# Mutating a minibinder against a Bacillaceae membrane protein

A phenylalanine in a loop of the target, a membrane protein from Bacillaceae, offers a hydrophobic ring beside a helical surface rich in charged and polar residues. An 81-residue helical minibinder is set against this site. All structures and binding effects described here are inferred by computation, not observed.

Target sequence: MAELQNCPNCGKLYVHNIFRDVCENCFRAEEKLYDTVSTYLRKRENRTAHIDTVVEQTGVEKALLFKWVKKGRLNLRHFPNLGYPCERCSRVIKEGKVCDECQTSIKTELETIEKINEVKKANHSAERTYKTINTRR

Starting binder: SERRELRRMLAIAEGMERVGREVPEDPDEKEIEELRRKLRAARAAFPEEYRSFVDVDGDDVEDAFDDFEIFARSLREALAQ

Initially, the binder's Y50, F53, F71, S74 and L75 gather around that phenylalanine, target F19, while its D55, D63 and D66 pair with target arginines. Each mutant is built on, and compared with, the current lead, the best design up to that point.

## D55->N

Carrying D55->N, the binder is predicted to bind much better than the starting design. In the loop after helix 3, D55 forms a salt bridge with target R42. Asparagine gives this up but hydrogen-bonds to target S38 and T39, and holds R42 through packing and a backbone hydrogen bond. The amide probably suits these hydroxyls and avoids repulsion from target D35. This mutant becomes the current lead.

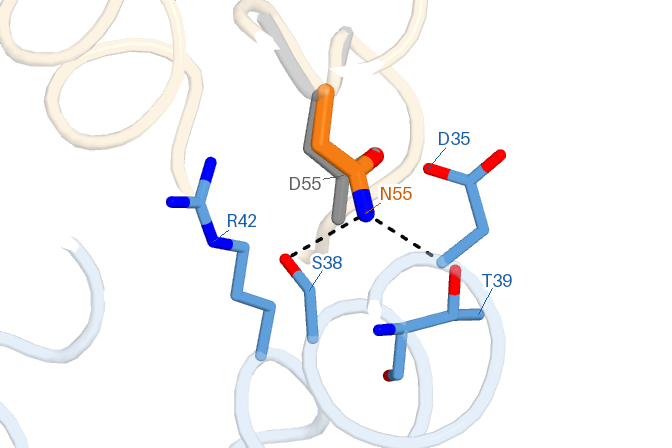
D55->N near target D35, S38, T39 and R42, with the old binder laid onto the new pose, the old side chain gray, the new one orange and target residues blue. Dashes in these pictures mark polar contacts in a single prediction; some don't hold up in repeat predictions, and the text doesn't count them.

## F53->Y/V54->P/N55->D

If F53->Y/V54->P/N55->D is engineered into the binder, the target is expected to find it a far looser partner. No reliable pose emerges. The mutations undo the previous gain, add a hydroxyl to a ring lying against target F19, F27 and R73, and constrain the loop at a position without steady target contact. Their separate costs are unresolved.

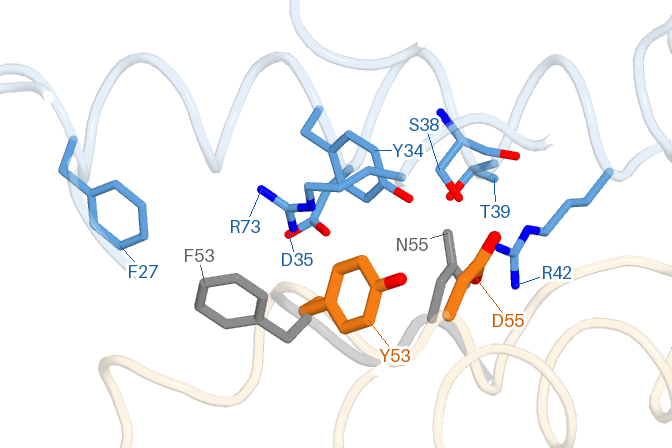
F53->Y and N55->D laid onto the earlier pose, with target F27, Y34, D35, S38, T39, R42 and R73.

## F53->Y

F53->Y alone is expected to weaken the complex. Tyrosine keeps this helix 3 position's packing against target F19, F27 and R73 and adds a hydrogen bond to the F19 backbone. That bond may not repay the cost of burying a hydroxyl.

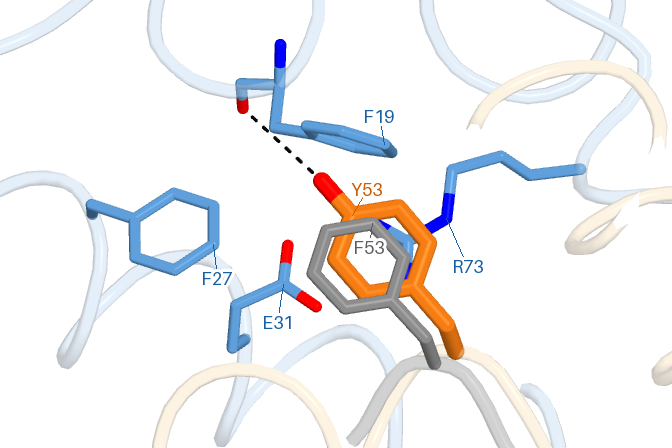
F53->Y with target F19, F27, E31 and R73.

## E17->L

Were the binder to take on E17->L, the predicted result would be essentially no change in binding. Neither side chain at this helix 1 position touches the target steadily, and the lead keeps glutamate.

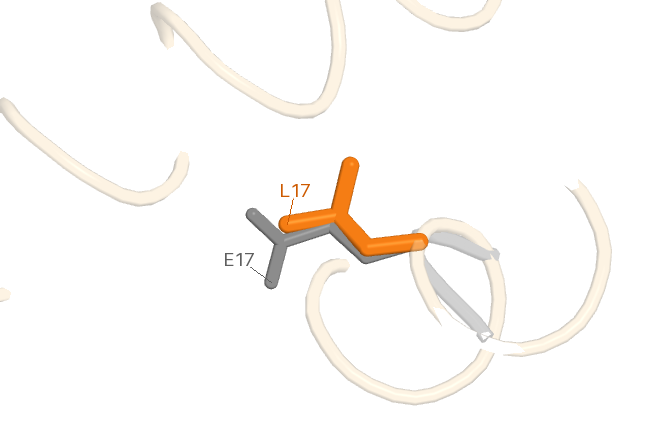
E17->L, with no target residue close enough to draw.

## N55->R/D59->E/S74->Y

The N55->R/D59->E/S74->Y mutant is predicted to bind more strongly than the current lead. Binder R55 retains the hydrogen bonds to target S38 and T39 and adds a salt bridge to D35, though it lies near the like-charged R42. On helix 4, serine touches only target F19, whereas Y74 also packs against target I18 and R73 and hydrogen-bonds to the K71 backbone. Binder E59 loses the aspartate's contacts with target R42, K43 and R44. The gains at 55 and 74 plausibly outweigh that loss, but no mutation is isolated. All three pass into the new lead.

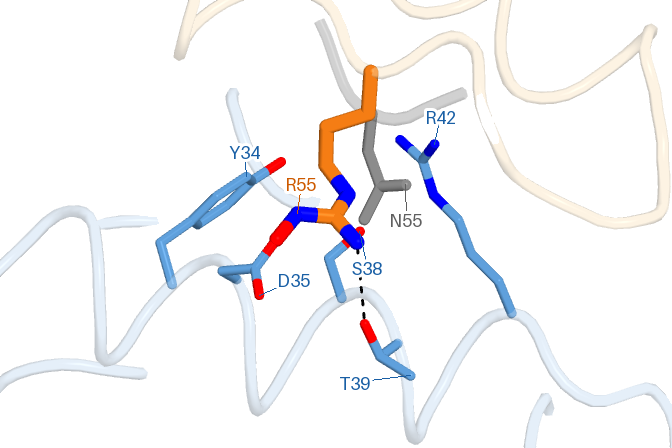
N55->R with target Y34, D35, S38, T39 and R42.

## D63->N

In the D63->N mutant, predicted recognition of the target is poorer than in the current lead. The helix 4 amide still rests against target R42 but loses the salt bridge to R47, suggesting that negative charge matters between these arginines.

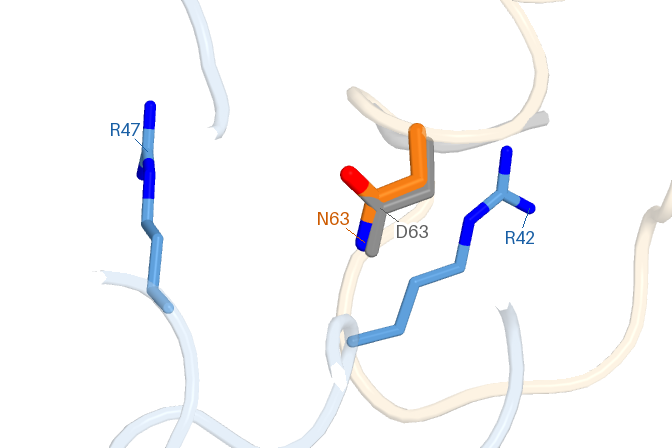
D63->N with target R42 and R47.

## F71->Y

Carrying F71->Y, the binder is severely impaired in predicted binding. F71, on helix 4, lies against target F19, and the mutant has no dependable pose. The hydroxyl may crowd or polarize this hydrophobic cluster.

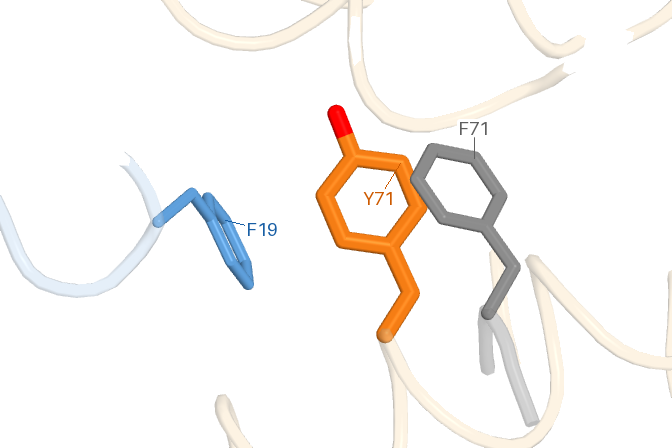
F71->Y with target F19.

## L6->S/L75->M/E77->K

With L6->S/L75->M/E77->K, the binder is expected to be a looser partner. On helix 4, M75 and K77 preserve contact with target F19 and I18, respectively. On helix 1, however, serine loses leucine's contact with F19, and binder A78 also leaves that ring. A thinner hydrophobic enclosure is a possible cause.

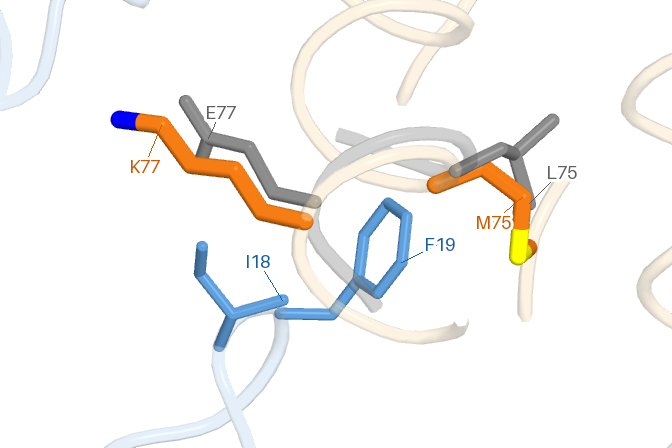
L75->M and E77->K with target I18 and F19.

## L75->I

L75->I is expected to leave the complex about as stable as before. Isoleucine meets target F19 as leucine does, so either aliphatic shape appears acceptable. Leucine stays in the lead.

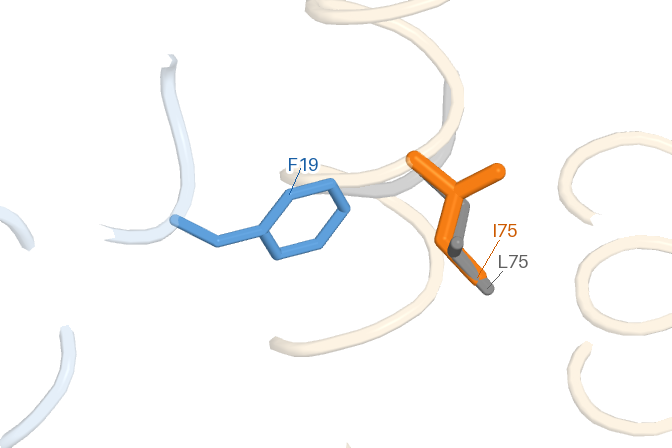
L75->I with target F19.

## Y50->W/D63->W/Q81->L

Adopting Y50->W/D63->W/Q81->L would bring a large predicted loss of binding. Binder W50 still touches target F19. W63 spreads across target R42, R47, H78 and F79 but forfeits the R47 salt bridge, and the terminal L81 loses glutamine's hydrogen bond to the target M1 backbone. Added bulk seems a poor exchange for these polar interactions.

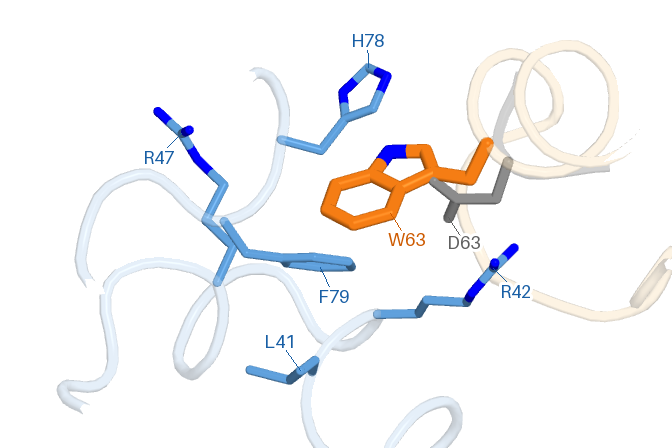
D63->W with target L41, R42, R47, H78 and F79.

## R55->K/F71->L/Y74->L

The R55->K/F71->L/Y74->L mutant is modelled as binding far less strongly than the current lead. Lysine keeps the salt bridge to target D35 but not the hydrogen bonds to S38 and T39. Both leucines touch target F19, yet L74 lacks tyrosine's reach to target I18, K71 and R73. Any of these reductions could contribute.

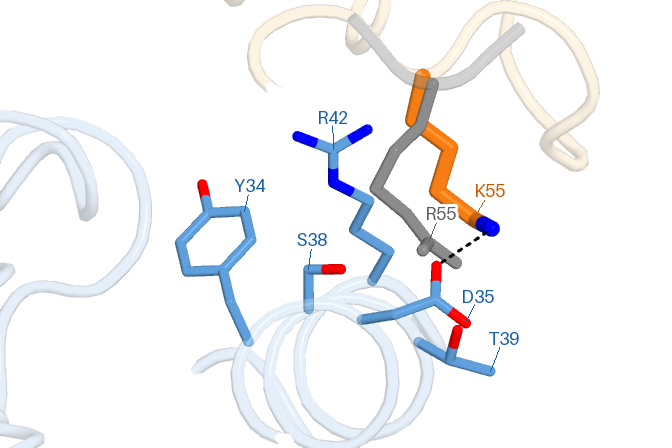
R55->K with target Y34, D35, S38, T39 and R42.

## F53->Q/R73->D/L75->K

With F53->Q/R73->D/L75->K, computed recognition of the target is much poorer. The mutant finds no convincing pose. The binder's own R73 only grazes target G72, so the likelier cause is the replacement of two hydrophobic neighbours of target F19 with polar side chains.

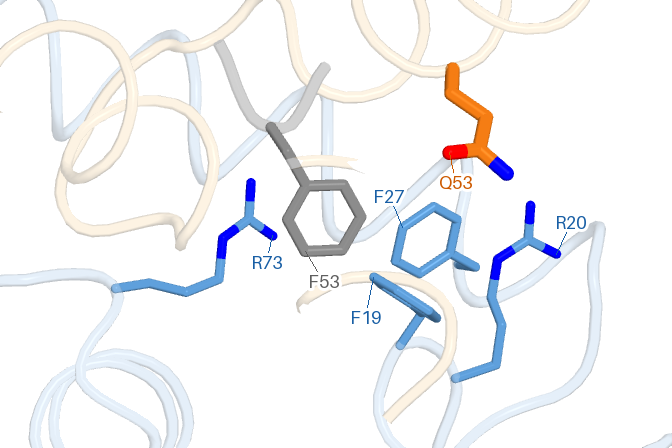
F53->Q laid onto the earlier pose, with target F19, R20, F27 and R73.

## S52->A/D66->A/Y74->T

Carrying S52->A/D66->A/Y74->T, the binder is impaired in predicted binding. The alanines, on helices 3 and 4, retain packing but lose hydrogen bonds to target E31 and H78, respectively. Threonine touches target I18 and F19 without reaching K71 or R73. These losses probably add together.

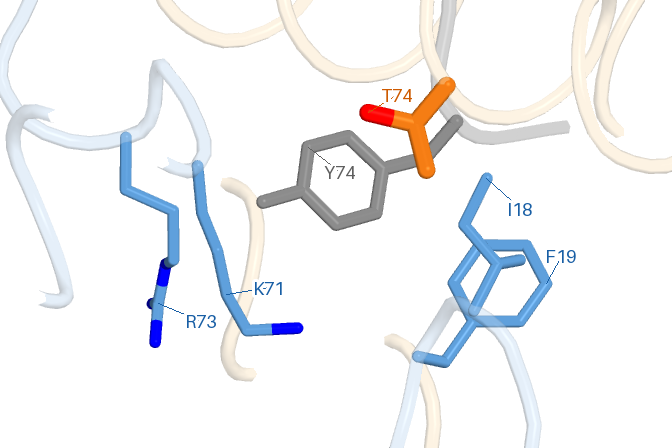
Y74->T with target I18, F19, K71 and R73.

## Y50->K/D63->K/E77->G

Given Y50->K/D63->K/E77->G, the target is expected to find the binder a much looser partner. No pose can be trusted. The mutations remove a ring from beside target F19, put positive charge where target R47 meets an acid, and strip away a side chain touching target I18. Glycine may also destabilize helix 4.

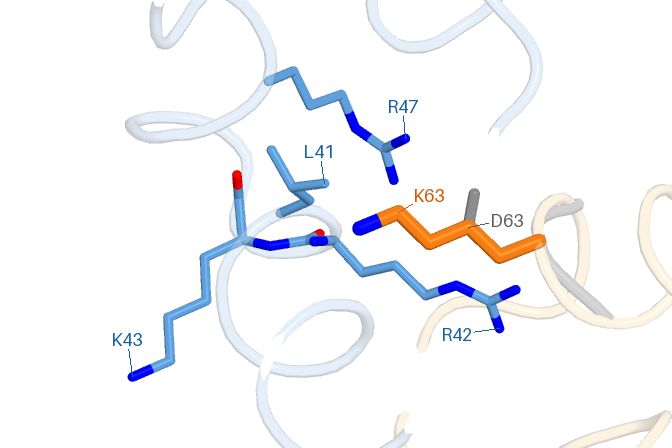
D63->K laid onto the earlier pose, with target L41, R42, K43 and R47.

## Y50->W

Y50->W by itself is expected to weaken the complex. Tryptophan on helix 3 packs against target F19 as tyrosine does, and binder E59 even gains a salt bridge to target R44. The contacts do not explain the decline.

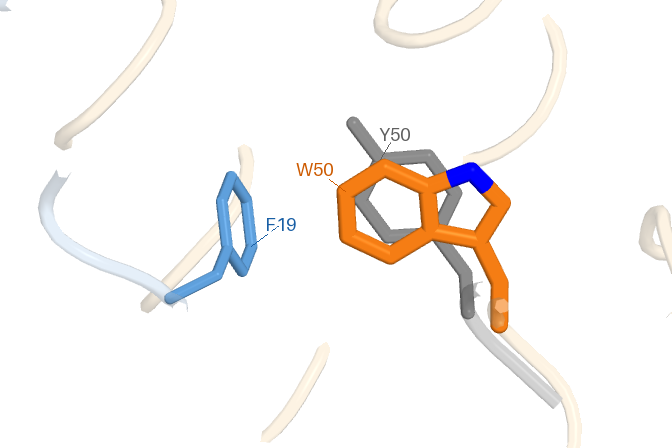
Y50->W with target F19.

## S52->Y/F53->Q/Y74->L

Were the binder to take on S52->Y/F53->Q/Y74->L, the predicted loss of binding would be large. Its placement becomes uncertain. A bulky ring replaces the serine bonded to target E31, while two aromatic side chains touching target F19 and R73 disappear, so crowding and lost packing are both plausible.

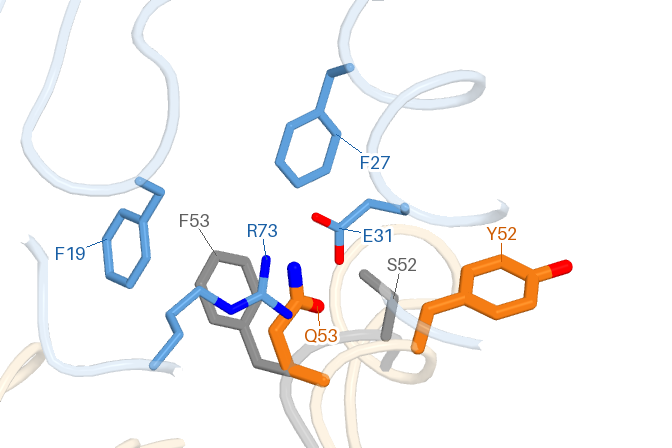
S52->Y and F53->Q laid onto the earlier pose, with target F19, F27, E31 and R73.

## The resulting design

The best design carries D55->R/D59->E/S74->Y relative to the start. It is predicted to bind far better, with a confidently modelled interface.

Final binder: SERRELRRMLAIAEGMERVGREVPEDPDEKEIEELRRKLRAARAAFPEEYRSFVRVDGEDVEDAFDDFEIFARYLREALAQ

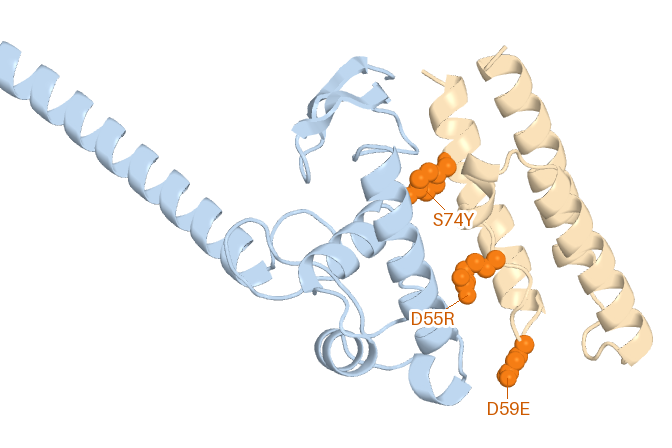
The final complex, with the target pale blue, the binder pale orange and side chains that differ from the start as orange spheres.

## What the target asks of a binder

The predictions favor a hydrophobic enclosure of target F19, built from binder L6, Y50, F53, F71, Y74, L75 and A78. They prefer phenylalanine to tyrosine at 53 and 71, and tyrosine to tryptophan at 50, while 75 accepts leucine or isoleucine. Tyrosine at 74 reaches further target residues, although its benefit is seen only alongside other mutations.

On the polar side, they favor a side chain at binder position 55 that hydrogen-bonds to target S38 and T39: asparagine, or arginine, which also pairs with D35. Position 63 is best left acidic, facing target R47. Binder S52 and D66, bonded to target E31 and H78, appear worth keeping, on evidence from combined mutations.

The changes to avoid are added polarity in the F19 enclosure, aspartate at 55 and loss of negative charge at 63. Extra contacts alone do not ensure better predicted binding.